Interviewer: What is the target?

Designer: A small DUF1653 domain-containing protein. The site is a largely hydrophobic surface of strands, bordered by loops and acidic side chains.

Interviewer: The target sequence is MSDVPQPGTMWRHYNGKQYEVLAIANIASENPRYPVTVIYVGDNGNIWTRDASDWHRSMTLIEDRKCN

The starting nanobody, numbered sequentially rather than by an antibody scheme, is QVQLQESGGGLVAAGGSLRLSCAASGNGYSVIYMGWYRQAPGKERELVASINDYGRIRYADSVKGRFTISRDNAKNTVYLAMASLKPEDTAVYYCAALFLPRGGGGGGPDEYYLYWGQGTQVTVSS

Predicted structure:
Amino acid sequence: MSDVPQPGTMWRHYNGKQYEVLAIANIASENPRYPVTVIYVGDNGNIWTRDASDWHRSMTLIEDRKCN
Amino acid sequence: QVQLQESGGGLVAAGGSLRLSCAASGNGYSVIYMGWYRQAPGKERELVASINDYGRIRYADSVKGRFTISRDNAKNTVYLAMASLKPEDTAVYYCAALFLPRGGGGGGPDEYYLYWGQGTQVTVSS
């Protein structure tokens, strides 16, 4: 799966923890030195990064509707 | 350089209300995520409420229906209106924000982390 998760969406890791996608770095990059990178945050406020190509290995979208 | 300034904490009786505010400043940066986290003694820090530029507002289950987050985009300021306060809401409340350089994109990812305010104590007496 090569889909890049959208900022503002919620995802569940298979370990049970949930994360919010905050931003996507390098969204237009075709340069392997600058891979498309997901910036996300856990419920304790710790920020993580991950190559977008690795996102769907462990993350499942939590279906949610926007509020305002 | 970036800064976050919280205000509005204090002591309040159970059932009462408080309004927290947090102003973010940083020339040359956009703020794309702001939120409130809280930490009580001996507990992990936990999300209370957050708001981002993409339309998502989140609340912890324990505060839904009682707390409301809002943002004044012109001032990069978020507010947390807290109502029906309970003793278990007692904690230090921290403002957090993600700052991104204007223009975004390119470069290394190790510049992404939340900036944290100094914290403001909220104490709810029974």

What evidence do we have?

Designer: Structures and binding outcomes alike are computed, with no measured affinities behind them. Each step is compared with the parent, the best design so far.

Interviewer: Is proline in place of Gly106, in CDR3, worth it?

Designer: Probably not; binding is predicted to fall. Glycine has no steady target contact, and the variant finds no reliable pose, so contacts offer no explanation.

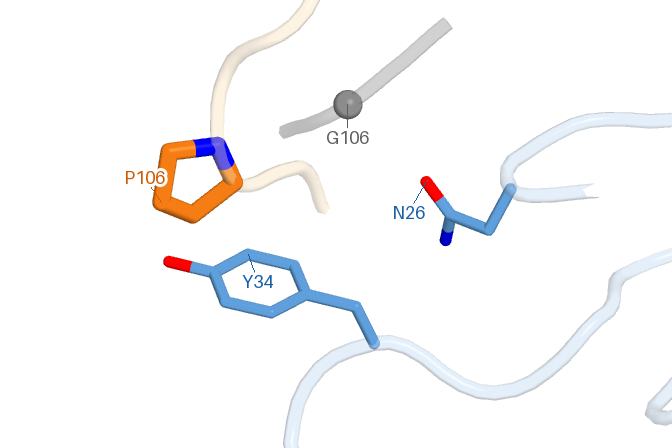
Proline in place of Gly106, overlaid on the parent's pose near target Asn26 and Tyr34, with old side chains gray, new ones orange and target residues blue. These views use one predicted model apiece and draw its polar contacts as dashes; the description keeps to bonds found in a majority of the models.

Interviewer: How is binding affected by serine in place of Asn52, leucine in place of Phe99 and proline in place of Gly106 together?

Designer: Very positively, in the prediction, making this the parent. Serine keeps CDR2's hydrogen bond to target Glu20, while the two CDR3 positions stay out of steady contact. The pose shifts: framework contacts with target Asp43 and Asn44 go, and CDR1's Tyr33 gains target Val41 and Ile47. This step alone cannot apportion credit.

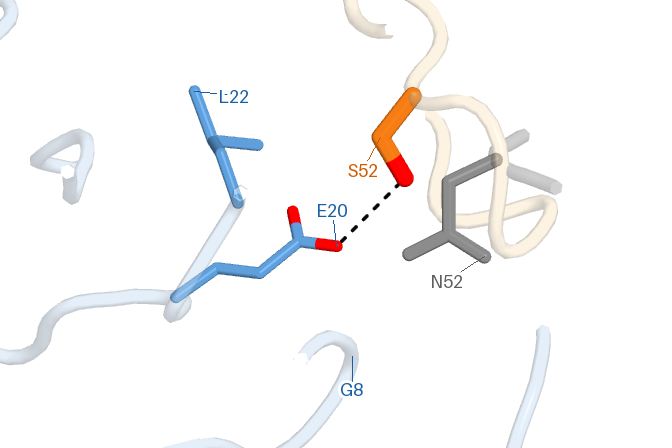
Serine in place of Asn52, near target Gly8, Glu20 and Leu22.

Interviewer: Any binding benefit from aspartate in place of Tyr112?

Designer: None; it is a large predicted liability. The CDR3 tyrosine rests against target Ala25, Ile39 and Thr49, and aspartate holds none of them. A short, charged side chain presumably cannot cover this mostly nonpolar patch.

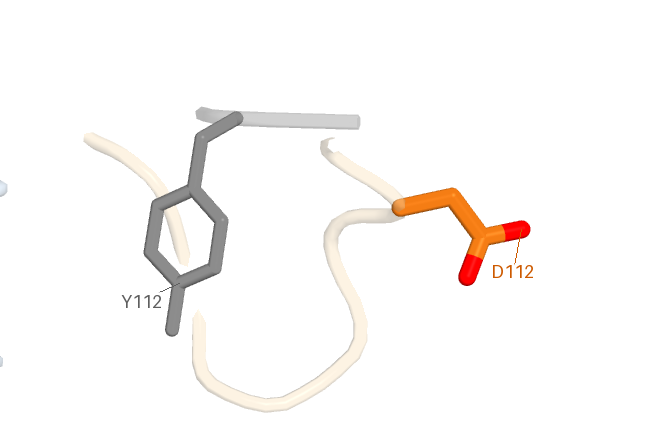
Aspartate in place of Tyr112, with no target residue close enough to draw.

Interviewer: Is binding enhanced by serine in place of Gly107?

Designer: No, essentially unaltered in the model, so the parent stays. Glycine grazes target Tyr34. Serine's backbone bonds to target Asn26, but the binder's Asp110 loses its own backbone bond there, perhaps an even trade.

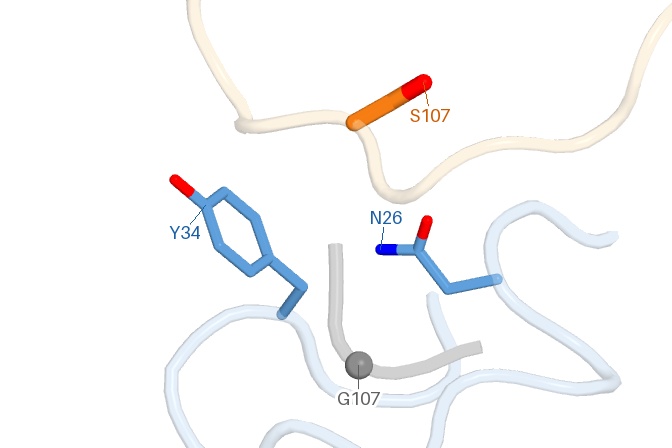
Serine in place of Gly107, near target Asn26 and Tyr34.

Interviewer: Does phenylalanine in place of Leu114 push affinity up or down?

Designer: Neither direction, the predictions suggest, so leucine stays. Both lie against target Ile47, which seems content with either hydrophobic partner from CDR3.

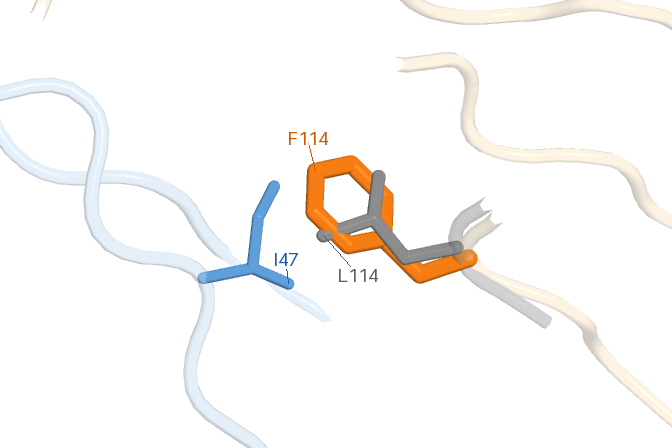
Phenylalanine in place of Leu114, beside target Ile47.

Interviewer: Can you tell me whether asparagine in place of Asp110 improves or worsens binding?

Designer: It is predicted to worsen it. Aspartate sits against target Ala25 and makes backbone-mediated hydrogen bonds with target Asn26. Asparagine still bonds to Asn26 but loses the backbone links and Ala25, which may loosen CDR3.

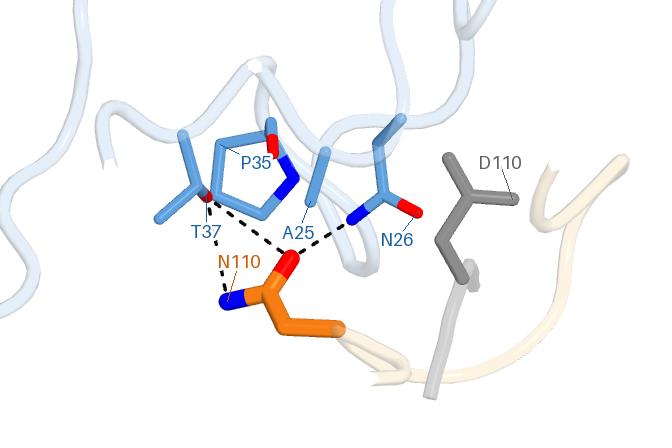
Asparagine in place of Asp110, near target Ala25, Asn26, Pro35 and Thr37.

Interviewer: Consider phenylalanine in place of Ser52, serine in place of Pro109 and arginine in place of Tyr112. Worth it?

Designer: Probably not; predicted binding falls sharply, and no dependable pose emerges. Phenylalanine cannot supply serine's hydrogen bond to target Glu20. The proline that meets target Tyr34 and the ring that covers target Ile39 also go, so any of the three could be responsible.

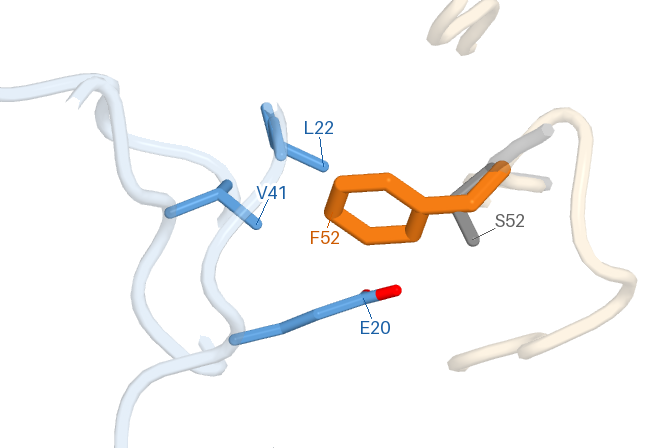
Phenylalanine in place of Ser52, overlaid on the parent's pose near target Glu20, Leu22 and Val41.

Interviewer: What happens to binding with leucine in place of Tyr33, tryptophan in place of Ser52 and alanine in place of Tyr54?

Designer: It suffers badly in the prediction, with no trustworthy pose. In the parent, both tyrosines meet target Leu22, and Tyr54 also covers target Pro7 and Gly8. Shrinking them may strip away packing, while tryptophan may crowd target Glu20.

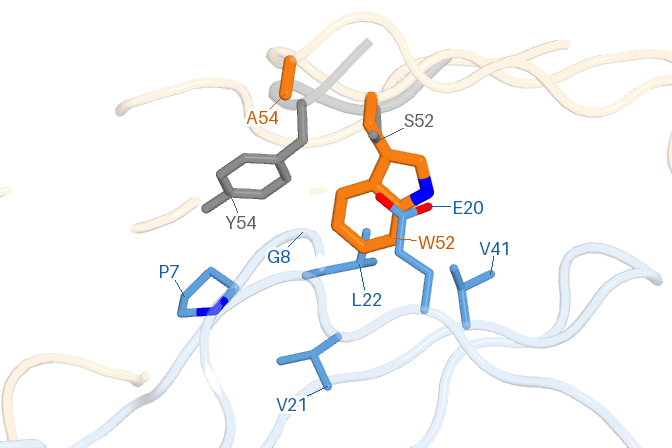
Tryptophan in place of Ser52 and alanine in place of Tyr54, overlaid on the parent's pose near target Pro7, Gly8, Glu20 and Leu22.

Interviewer: Any benefit from alanine in place of Gly107?

Designer: No predicted benefit, no harm; glycine stays. Like serine, alanine gains a backbone bond to target Asn26 as the binder's Asp110 loses one, an exchange that needs no hydroxyl.

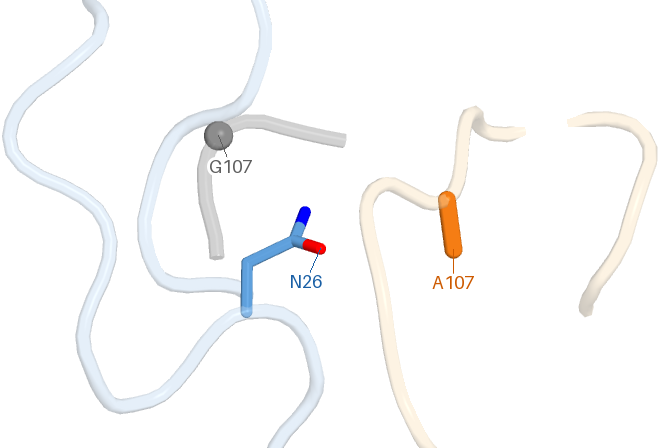
Alanine in place of Gly107, near target Asn26.

Interviewer: Is binding enhanced by arginine in place of Tyr29, leucine in place of Ile32 and glutamine in place of Tyr113?

Designer: Yes, enhanced in the model, and all three carry forward. Positions 29 and 113 have no steady contact before or after. In CDR1, isoleucine presses on target Leu22, whereas leucine only brushes it and Ala23. The contacts don't explain the gain.

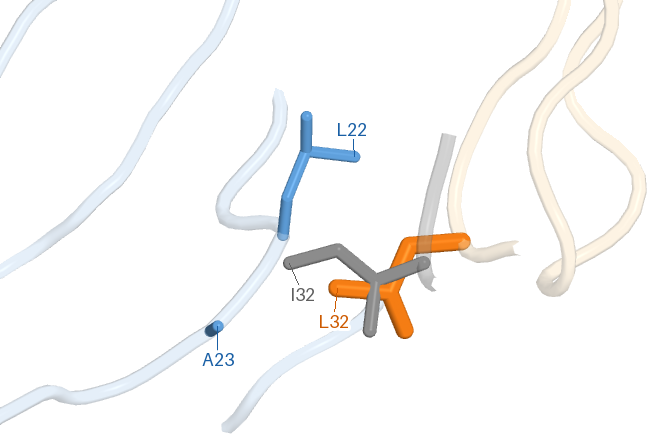
Leucine in place of Ile32, near target Leu22 and Ala23.

Interviewer: On this parent, does serine in place of Gly107 move affinity up or down?

Designer: Up, by prediction, and it is kept. Glycine only skims target Asn26, while serine's backbone now bonds to target Asn31, without displacing the binder's Asp110. A mutation's value evidently can depend on its background.

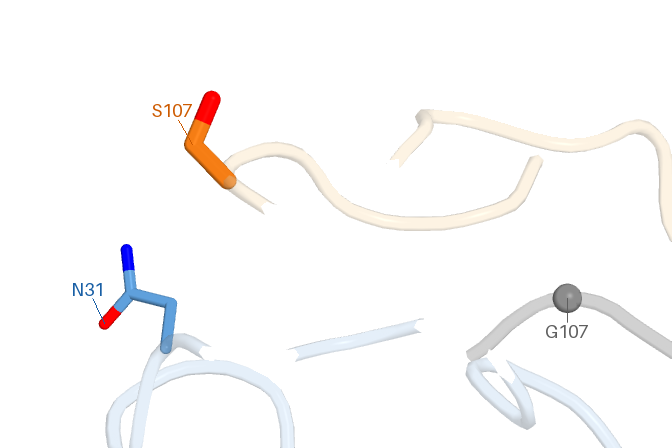
Serine in place of Gly107, near target Asn31.

Interviewer: Does leucine in place of Tyr33 improve or worsen binding?

Designer: It worsens predicted binding. Tyrosine spans target Leu22, Val41 and Ile47; leucine misses Val41. Being hydrophobic is apparently not enough here.

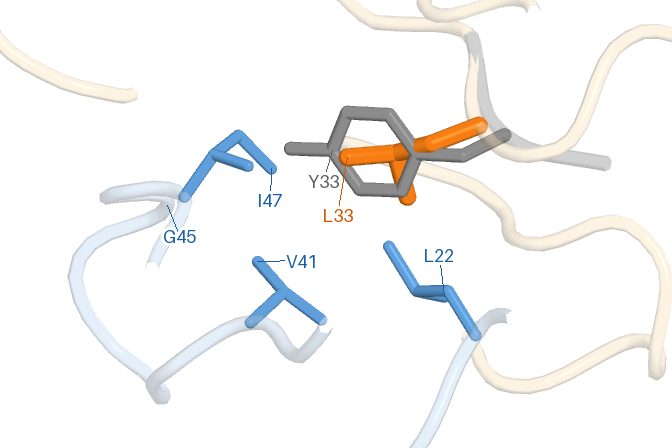
Leucine in place of Tyr33, near target Leu22, Val41, Gly45 and Ile47.

Interviewer: Is arginine in place of Pro101 worth trying?

Designer: Probably, yes. A gain is predicted, giving a new parent. Proline lies against target Ala23 and Ala25, and arginine makes no steady contact. However, the binder's Arg102 gains a hydrogen bond to the backbone of target Ile24, and Leu32 settles against target Ala23, though Tyr54 leaves target Leu22. Removing proline's constraint may let CDR3 seat better.

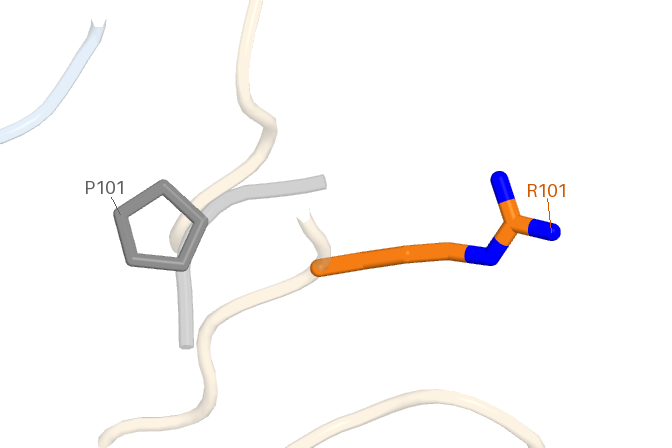
Arginine in place of Pro101, with no target residue close enough to draw.

Interviewer: How is binding affected by arginine in place of Tyr33, asparagine in place of Gly108 and phenylalanine in place of Tyr112?

Designer: Very negatively, the model says. Arginine loses target Ile47 and brings charge to a greasy surface, phenylalanine loses target Ala25, and asparagine gives up a faint touch on target Asn26. Their effects can't be separated.

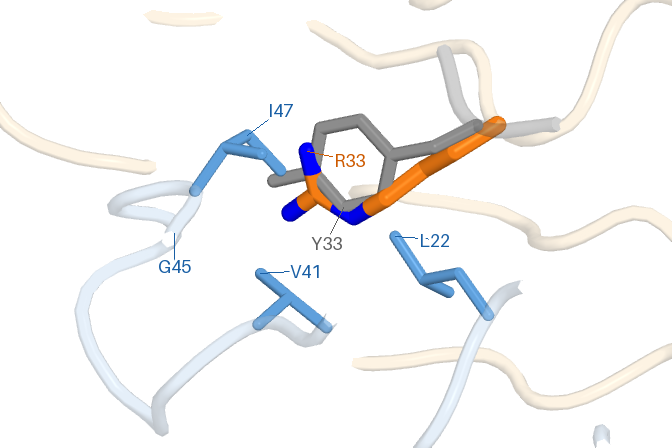
Arginine in place of Tyr33, near target Leu22, Val41, Gly45 and Ile47.

Interviewer: Any benefit from restoring asparagine in place of Ser52?

Designer: None; the predicted loss is large. Asparagine drops the bond to target Glu20 and merely grazes target Pro7 and Gly8. The pose shifts, the original framework contacts return, and the binder's Tyr33 loses target Val41 and Ile47. This isolates position 52, suggesting that serine's small size permits the favored pose.

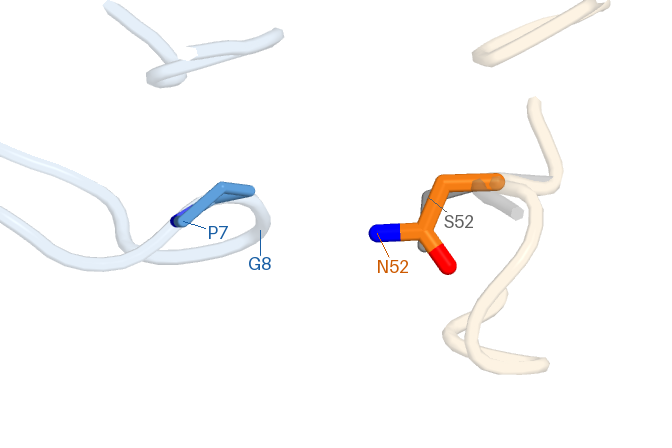
Asparagine in place of Ser52, near target Pro7 and Gly8.

Interviewer: Is binding enhanced by glutamine in place of Leu100, leucine in place of Pro109 and tryptophan in place of Tyr112?

Designer: No, greatly diminished in the prediction. Glutamine, like the leucine it replaces, makes only glancing contact. Leucine at 109 adds target Asn26 to Tyr34, and tryptophan adds target Thr37 to tyrosine's partners. These broader contacts leave the loss unexplained.

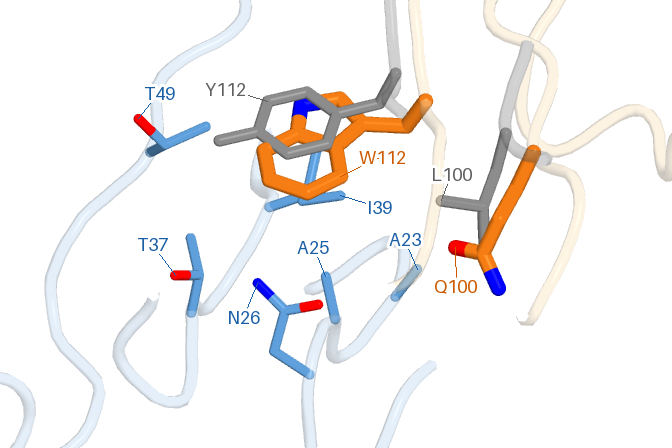
Tryptophan in place of Tyr112 and glutamine in place of Leu100, near target Ala23, Ala25, Thr37, Ile39 and Thr49.

Interviewer: Would histidine in place of Tyr33 push affinity up or down?

Designer: Neither, as modelled, so tyrosine stays. Histidine retains only target Ile47 yet is tolerated where leucine is not. Perhaps a flat ring matters, since the lost contacts don't account for the difference.

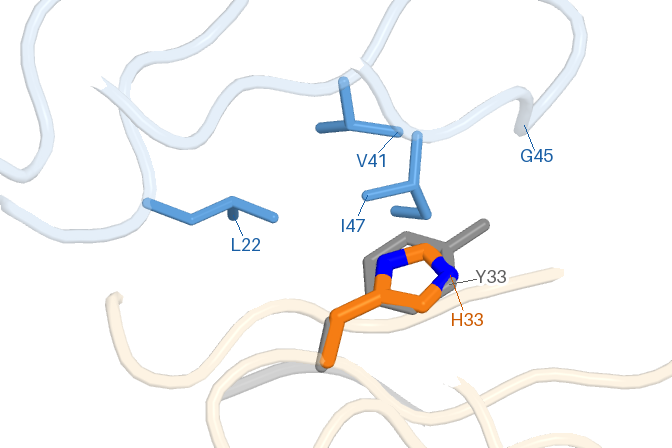
Histidine in place of Tyr33, near target Leu22, Val41, Gly45 and Ile47.

Interviewer: Do isoleucine in place of Leu100, aspartate in place of Gly108 and arginine in place of Tyr112 improve or worsen binding?

Designer: Together they worsen predicted binding. Isoleucine gains target Ala25, aspartate has no steady partner, and arginine keeps target Ile39 but loses Ala25 and Thr49. The missing ring is a plausible but unproven cause.

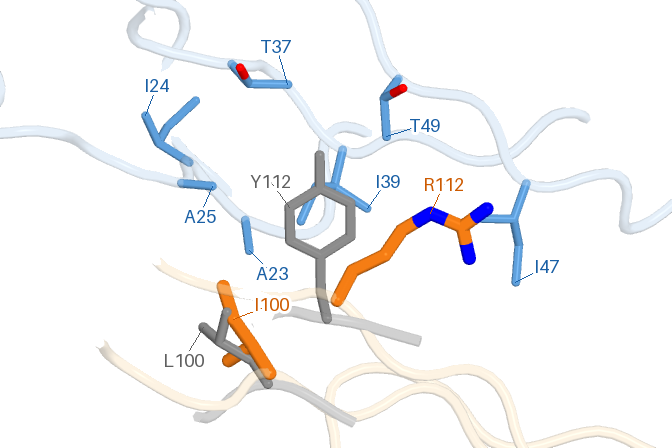
Arginine in place of Tyr112 and isoleucine in place of Leu100, near target Ala23, Ala25, Ile39 and Thr49.

Interviewer: What about aspartate in place of Tyr54, histidine in place of Arg102 and asparagine in place of Asp110? Worth it?

Designer: Probably not; a steep fall is predicted, with no credible pose. The replaced residues hold target Pro7 and Gly8, Ile24, and Ala25 and Asn26, respectively. The asparagine is unfavorable alone on an earlier parent, but the others may contribute.

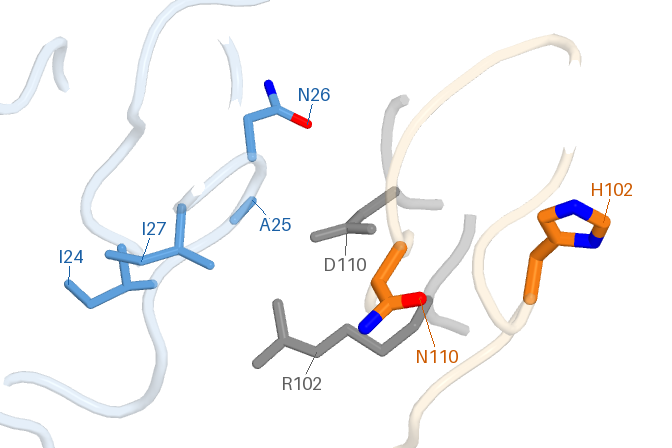
Asparagine in place of Asp110 and histidine in place of Arg102, overlaid on the parent's pose near target Ile24, Ala25, Asn26 and Ile27.

Interviewer: Which design is best overall?

Designer: The parent that gains Arg101, also carrying Arg29, Leu32, Ser52, Leu99, Pro106, Ser107 and Gln113. It has a confidently modelled interface and is predicted to bind far better than the start.

Its sequence is QVQLQESGGGLVAAGGSLRLSCAASGNGRSVLYMGWYRQAPGKERELVASISDYGRIRYADSVKGRFTISRDNAKNTVYLAMASLKPEDTAVYYCAALLLRRGGGPSGPDEYQLYWGQGTQVTVSS

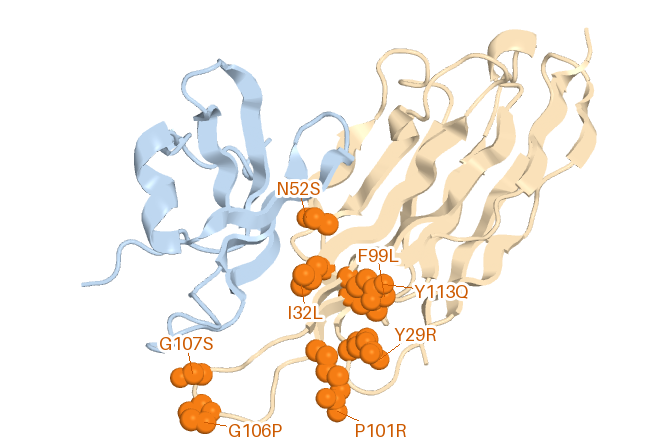
The final complex, target pale blue and binder pale orange, with side chains that differ from the start as orange spheres.

Interviewer: What does this target want from a binder?

Designer: The predictions favor tyrosine at 112 over target Ala25, Ile39 and Thr49, a ring at 33 facing the Leu22, Val41 and Ile47 patch, and a hydrophobic residue at 114 against Ile47. They favor small, polar Ser52 bonding to target Glu20, and Asp110 holding target Asn26. The best model also has Arg58 salt-bridging target Glu20 and Asp43, Tyr54 on target Pro7, and Arg102 at target Ile24, though none is varied alone. In CDR3, Arg101 and Ser107 are favored, probably through loop positioning.

They disfavor larger residues at 52, leucine at 33, asparagine at 110 and charge at 112, and they give no reason to pursue extra contacts for their own sake.